User: The target is the putative ribosomal protein YlxQ from Eubacteriales.

Target sequence: MENRKKVQSMIGMAYKAGRVISGEDPVRFALKKNNIKLLIIAEDASENTKKRFINSAVYYHIPYFIYMTKEELSISLGQKIRSIAGITDEGFSDYLISLLNKY

Starting nanobody, numbered sequentially: DVQLVESGGGLVQPGGSLRLSCAASGFTSSIKAMGWFRQAPGKEREFIGAISYALDSTFYAVSVKGRFTISRDNSKNTLYLQMNSLRPEDTAVYYCAAQNGDIGFFARVFDYWGQGTLVTVSS

Structure prediction before any mutation:
Amino acid sequence: MENRKKVQSMIGMAYKAGRVISGEDPVRFALKKNNIKLLIIAEDASENTKKRFINSAVYYHIPYFIYMTKEELSISLGQKIRSIAGITDEGFSDYLISLLNKY
Amino acid sequence: DVQLVESGGGLVQPGGSLRLSCAASGFTSSIKAMGWFRQAPGKEREFIGAISYALDSTFYAVSVKGRFTISRDNSKNTLYLQMNSLRPEDTAVYYCAAQNGDIGFFARVFDYWGQGTLVTVSS
Repeated sequence: MENRKKVQSMIGMAYKAGRVISGEDPVRFALKKNNIKLLIIAEDASENTKKRFINSAVYYHIPYFIYMTKEELSISLGQKIRSIAGITDEGFSDYLISLLNKY
Repeated sequence: DVQLVESGGGLVQPGGSLRLSCAASGFTSSIKAMGWFRQAPGKEREFIGAISYALDSTFYAVSVKGRFTISRDNSKNTLYLQMNSLRPEDTAVYYCAAQNGDIGFFARVFDYWGQGTLVTVSS
């Protein structure tokens, strides 16, 4: 059941490898450039933020997860509190998708 | 442990309307999102739209936004697709799908699939 800790750890590994973009504006621009392979949206992001980024992910055909709180995500992102993170690497993205889809 | 059954497909003229239904049964409490896909002959399955239960919101592919509406029955596990202003390029087998997670709307992340219902848009 605790794929949640594996997901958090894997996001941290992707971050340390330089394969994560975080924050609303940087992710929005990266989505337009087709640089995002997986979008992570915090569970406690505002309803407006969730809708905006899900609509963007659907438009650009990017998989997304609504998973982890902003605080849980901050542990993976060097303690920066963020509502939105994007994985830019296909390998990390595919592995995270496999973990999250198994739940 | 979840079964999906589509219905409502058929032949319709361009500009017409059609309403598809998807009945879900089994262990439906685990479902976090439901959606519709279609597959035209010789093409890959294409995302049409989905509803996220957590957001209580619907999301649509650009190709159908404004023409198609997804809704559900609160007291039943039934998902609907109202298709208006139909075009020949909407001809496809339409599939209902459900997922236990709330991740993306690519076909490979959906856990459960219906058998499909054929929609033909032709004069």

Reply: All structures and binding effects here come from computed models of the complex, not from measurements.

User: What does tryptophan in place of Phe59, in the binder's CDR2, do?

Reply: The mutant comes out behind in the prediction, so the starting design remains the reference. Neither is placed reliably on the target, which leaves no contacts to explain the difference.

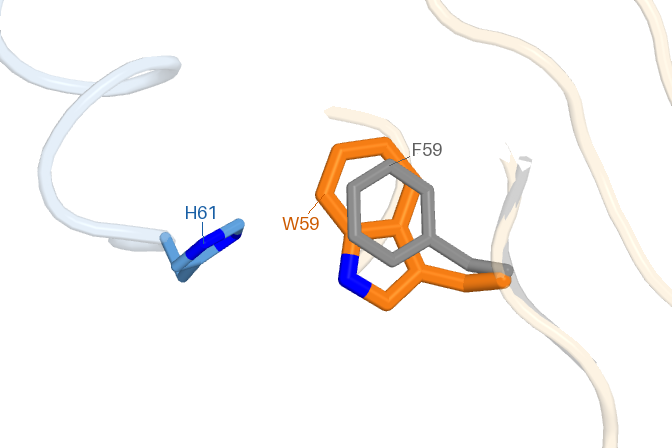
Tryptophan (orange) in place of Phe59 (gray), with target His61 (blue) and the old binder overlaid on the new pose. Only one of the repeated predictions is pictured each time, with dashes for its possible hydrogen bonds; the text counts only contacts that most of the models share.

User: And leucine in place of Ile103, in CDR3?

Reply: This edit is predicted to be harmful, and isoleucine stays. Leucine only moves the side chain's branch point, but with both poses uncertain, the cause is unclear.

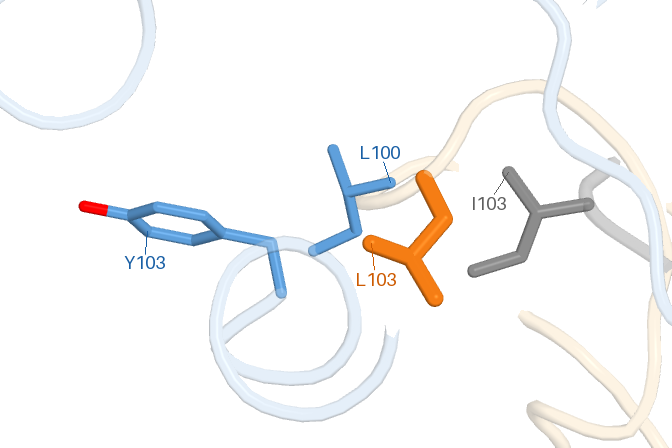
Leucine in place of Ile103, with target Leu100 and Tyr103 and the old binder overlaid on the new pose.

User: What about arginine in place of Gly101, also in CDR3?

Reply: The modelled interface improves, and this mutant becomes the reference. The binder now has a credible pose, in which Arg101 hydrogen-bonds to the backbone of target Tyr103. A long side chain that donates hydrogen bonds may supply an anchor that glycine cannot.

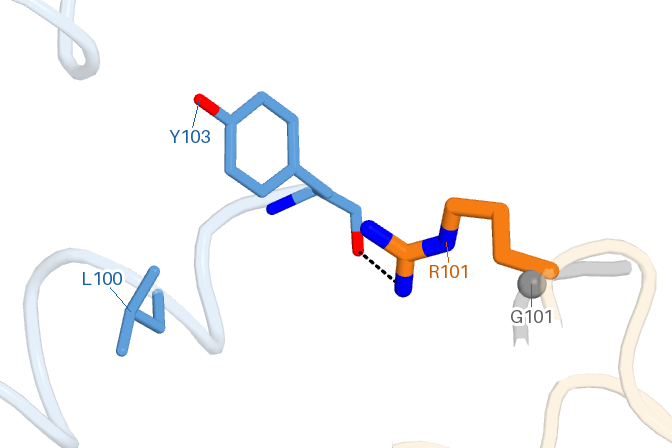
Arginine in place of Gly101, with target Leu100 and Tyr103 and the old binder overlaid on the new pose.

User: How does aspartate in place of Gly104 fare in that loop?

Reply: It falls far behind in the prediction and is dropped. Gly104 only grazes target Tyr64, yet with aspartate the binder has no dependable placement. There may be little room for a side chain, or the loop may need glycine's backbone freedom.

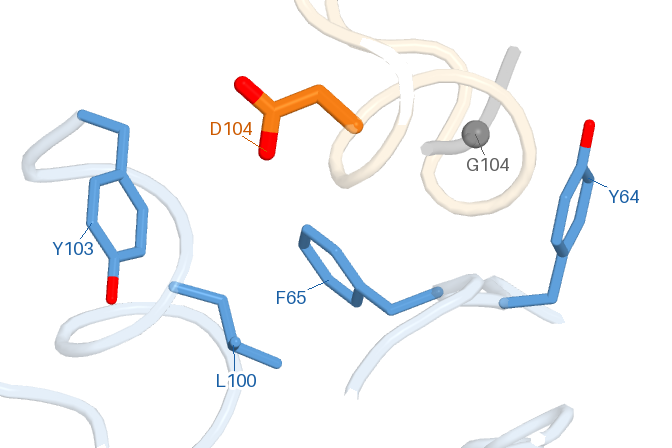
Aspartate in place of Gly104, overlaid on the earlier pose, with target Tyr64, Phe65, Leu100 and Tyr103.

User: Does glycine in place of Arg108, further along CDR3, matter?

Reply: It is predicted to be harmless but brings no gain, so the reference keeps arginine. Arg108 brushes target Ile97 and Asn101, and glycine still brushes Asn101. The side chain seems to contribute little in this design.

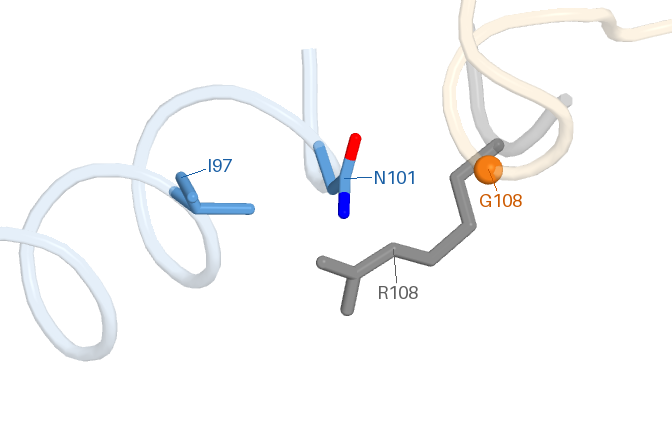
Glycine in place of Arg108, with target Ile97 and Asn101.

User: Back in CDR2, what comes of tryptophan in place of Leu55?

Reply: The modelled interface deteriorates, and leucine stays. Leu55 rests against Glu47, Lys50 and Lys51 on a target helix, and its backbone hydrogen-bonds to Lys51. With tryptophan the pose becomes uncertain. Leucine plausibly fits the hydrocarbon stems of these charged residues better than a bulky ring system does.

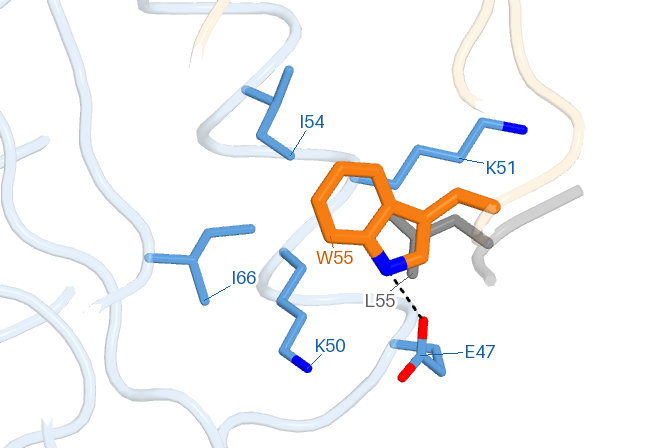
Tryptophan in place of Leu55, with target Glu47, Lys50, Lys51, Ile54 and Ile66.

User: What about isoleucine in place of the binder's Gly104?

Reply: The edit is predicted to be very harmful and is not kept. Glycine's light contact with target Tyr64 again gives way to an unreliable pose. Since a hydrophobic residue fails as aspartate does, charge alone is unlikely to be the problem.

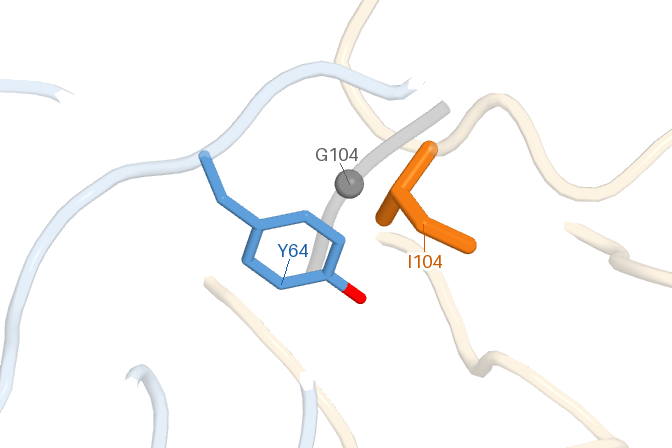
Isoleucine in place of Gly104, with target Tyr64.

User: And phenylalanine in place of Val109, in CDR3?

Reply: This mutant comes out ahead in the prediction, so the reference now carries Arg101 and Phe109. Valine lies against Phe65 on a target strand, while phenylalanine keeps that contact and also reaches Asn101 on a target helix. The larger ring probably fills the space between them better.

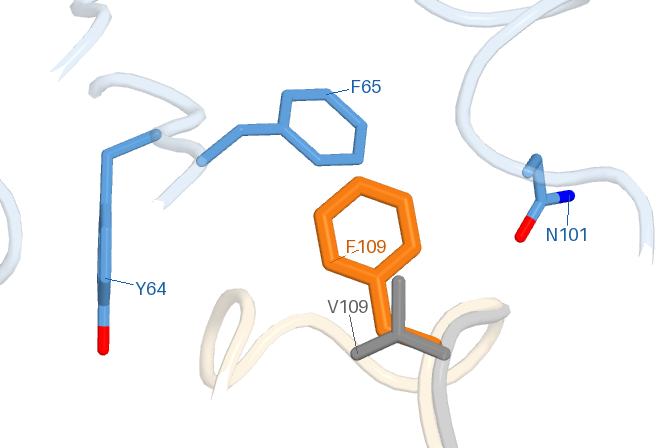
Phenylalanine in place of Val109, with target Tyr64, Phe65 and Asn101.

User: How does tyrosine in place of the binder's Leu55 compare?

Reply: The modelled interface deteriorates sharply, leaving the reference unchanged. Leucine sits against target Glu47, Lys50 and Lys51, whereas the tyrosine mutant cannot be placed with confidence. As with tryptophan, an aromatic ring appears to be a poor fit.

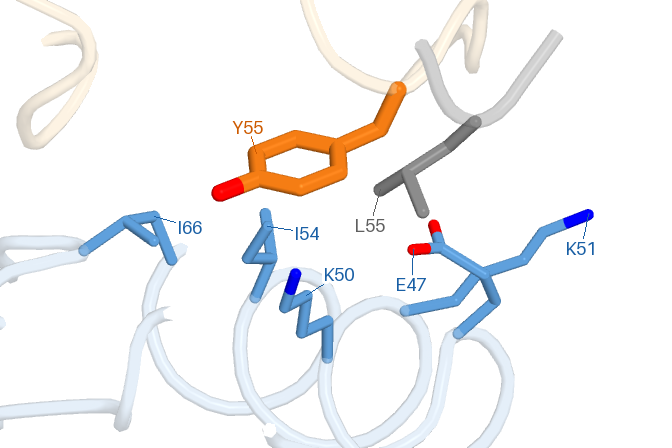
Tyrosine in place of Leu55, with target Glu47, Lys50, Lys51, Ile54 and Ile66.

User: And glutamine in place of Leu55?

Reply: It comes out behind in the prediction and is set aside. Leucine's packing is reduced to glancing contacts with target Glu47, Lys50, Ile54 and Ile66, and binder Ser57 loses its hydrogen bond to target Lys51. A flexible, polar side chain may seat CDR2 less firmly on the helix.

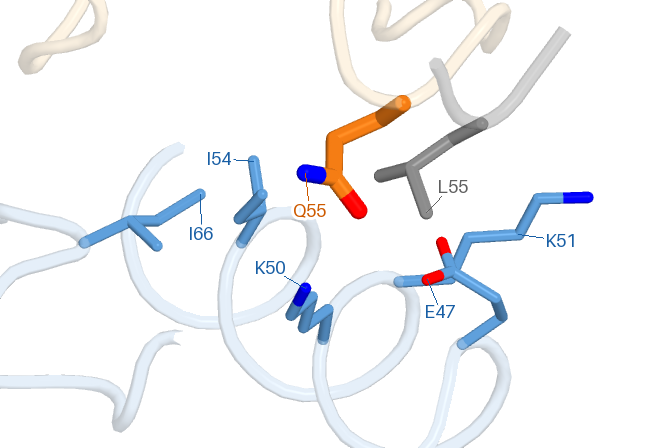
Glutamine in place of Leu55, with target Glu47, Lys50, Lys51, Ile54 and Ile66.

User: What happens with alanine in place of Ile103 in CDR3?

Reply: The modelled interface improves greatly, and Ala103 joins Arg101 and Phe109 in the reference. Like isoleucine, alanine contacts target Phe65, but its backbone also hydrogen-bonds to target Tyr64. Binder Asp102 now packs against target Ile66 and forms a backbone-to-backbone hydrogen bond with it, while binder Arg101 gains a hydrogen bond to target Asn101. The smaller side chain likely lets the loop approach closely enough to pair with the target strand.

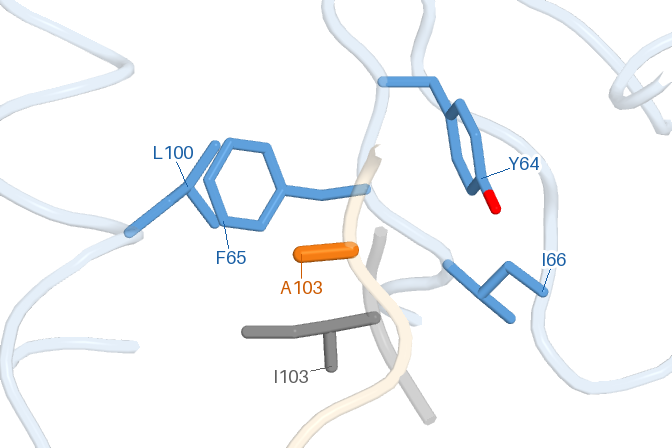
Alanine in place of Ile103, with target Tyr64, Phe65, Ile66 and Leu100.

User: What does threonine in place of Leu55 do to the binder?

Reply: It is predicted to be strongly harmful, so leucine remains. Threonine still meets target Lys50 and Lys51 but loses leucine's contact with Glu47. Shorter and more polar, it probably covers too little of this patch.

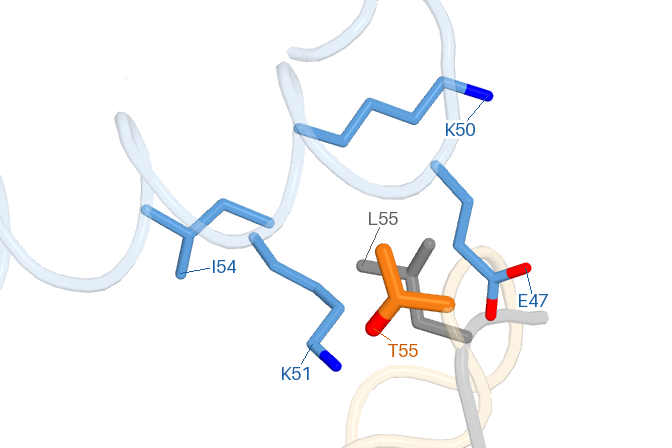
Threonine in place of Leu55, with target Glu47, Lys50, Lys51 and Ile54.

User: How about methionine in place of the binder's Phe109?

Reply: The prediction puts this mutant far behind, and phenylalanine is retained. In the reference, the ring spans target Pro63, Phe65, Ile97 and Asn101. Methionine holds on to Pro63 and Phe65 but loses the helix residues, suggesting that it takes a broad, rigid side chain to bridge this surface.

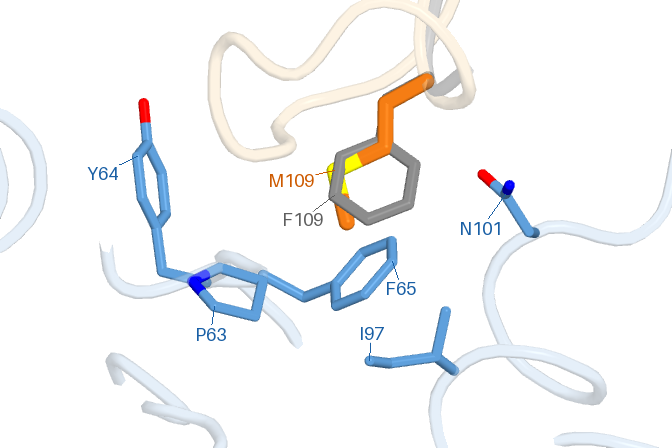
Methionine in place of Phe109, with target Pro63, Tyr64, Phe65, Ile97 and Asn101.

User: And serine in place of Ala103 in the same loop?

Reply: The modelled interface deteriorates, so alanine stays. Both residues make the backbone hydrogen bond to target Tyr64 and lie against Phe65, so the contacts do not explain the result. One possibility is the cost of burying a hydroxyl beside a nonpolar ring.

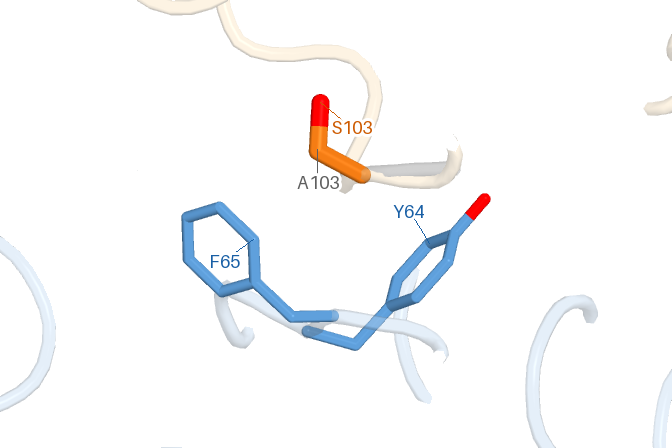
Serine in place of Ala103, with target Tyr64 and Phe65.

User: What is the effect of tyrosine in place of Phe106, in CDR3?

Reply: The edit is predicted to be harmful and is not carried forward. Phe106 nestles against His61, Ile62 and Pro63 in a target loop. Tyrosine keeps the Ile62 and Pro63 contacts but trades packing against His61 for a hydrogen bond to its backbone. That bond may not repay the lost packing and the removal of water from the hydroxyl.

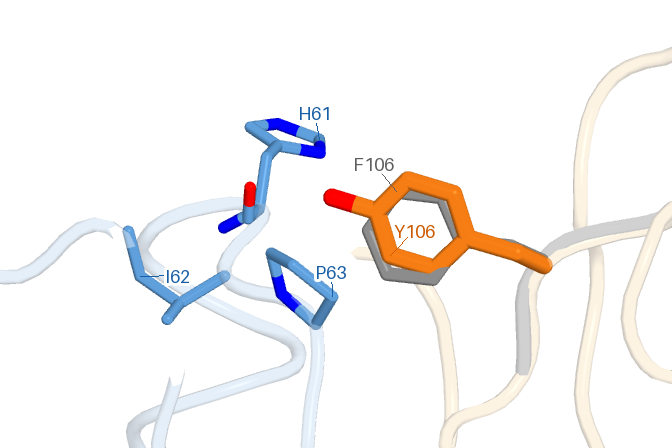
Tyrosine in place of Phe106, with target His61, Ile62 and Pro63.

User: And phenylalanine in place of the binder's Gly104?

Reply: It comes out far behind in the prediction, and glycine stays. In the reference, Gly104 shares a backbone-to-backbone hydrogen bond with target Tyr64, and phenylalanine replaces this with packing against the same residue. The binder's Phe105 and Phe106 also lose contact with target Ile54 and Ile62, respectively, and its Arg108 backbone loses a hydrogen bond to target Asn101. The added bulk seems to push CDR3 out of position.

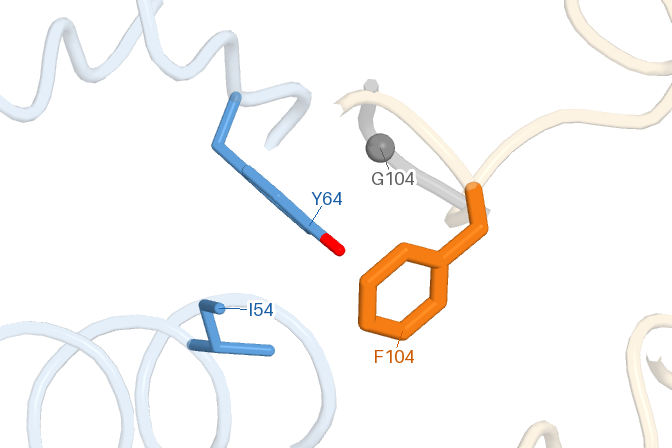
Phenylalanine in place of Gly104, with target Ile54 and Tyr64 and the old binder overlaid on the new pose.

User: Which design is best overall?

Reply: The best has arginine in place of Gly101, alanine in place of Ile103 and phenylalanine in place of Val109. It comes out far ahead of the start in the prediction, with a confidently modelled interface.

Its sequence: DVQLVESGGGLVQPGGSLRLSCAASGFTSSIKAMGWFRQAPGKEREFIGAISYALDSTFYAVSVKGRFTISRDNSKNTLYLQMNSLRPEDTAVYYCAAQNRDAGFFARFFDYWGQGTLVTVSS

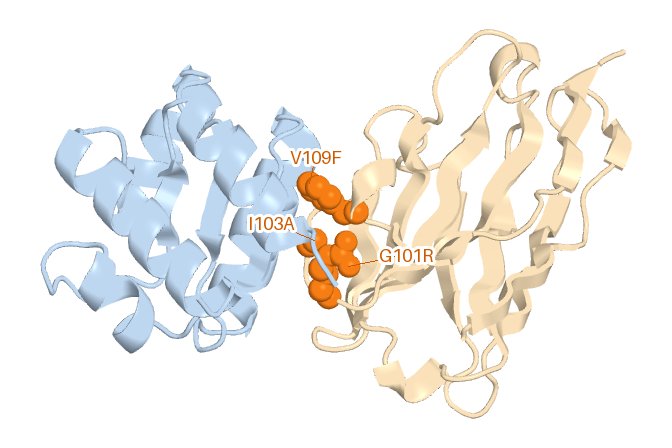
The final complex, with the target pale blue, the binder pale orange and the side chains that differ from the start as orange spheres.

User: What does this target want from a binder?

Reply: The predictions favor a CDR3 whose backbone, from Asp102 to Gly104, hydrogen-bonds to the target strand at Tyr64 and Ile66. That goes with a small, nonpolar alanine at binder position 103 and glycine at 104. Nearby, the binder's Arg101 and Arg108 backbone hydrogen-bond to target Asn101.

Aromatic binder residues flank this pairing. Phe105 lies on target Ile54 and Val58, Phe106 covers the target loop from His61 to Pro63, and Phe109 bridges target Pro63 and Phe65 to Ile97 and Asn101.

In CDR2, the models favor a medium-sized aliphatic Leu55 against target Glu47, Lys50 and Lys51. Binder Ser57 hydrogen-bonds to target Lys51, and binder Phe59 rests on target Lys51, Ile54 and Asn55. Framework Val62 adds contact with target Tyr59.

On the binder, the predictions argue against aromatic or polar replacements for Leu55, bulk or a hydroxyl at 103, all the side chains tried at 104, tyrosine at 106 and methionine at 109. Tryptophan at 59 is also disfavored, though that comparison rests on uncertain poses.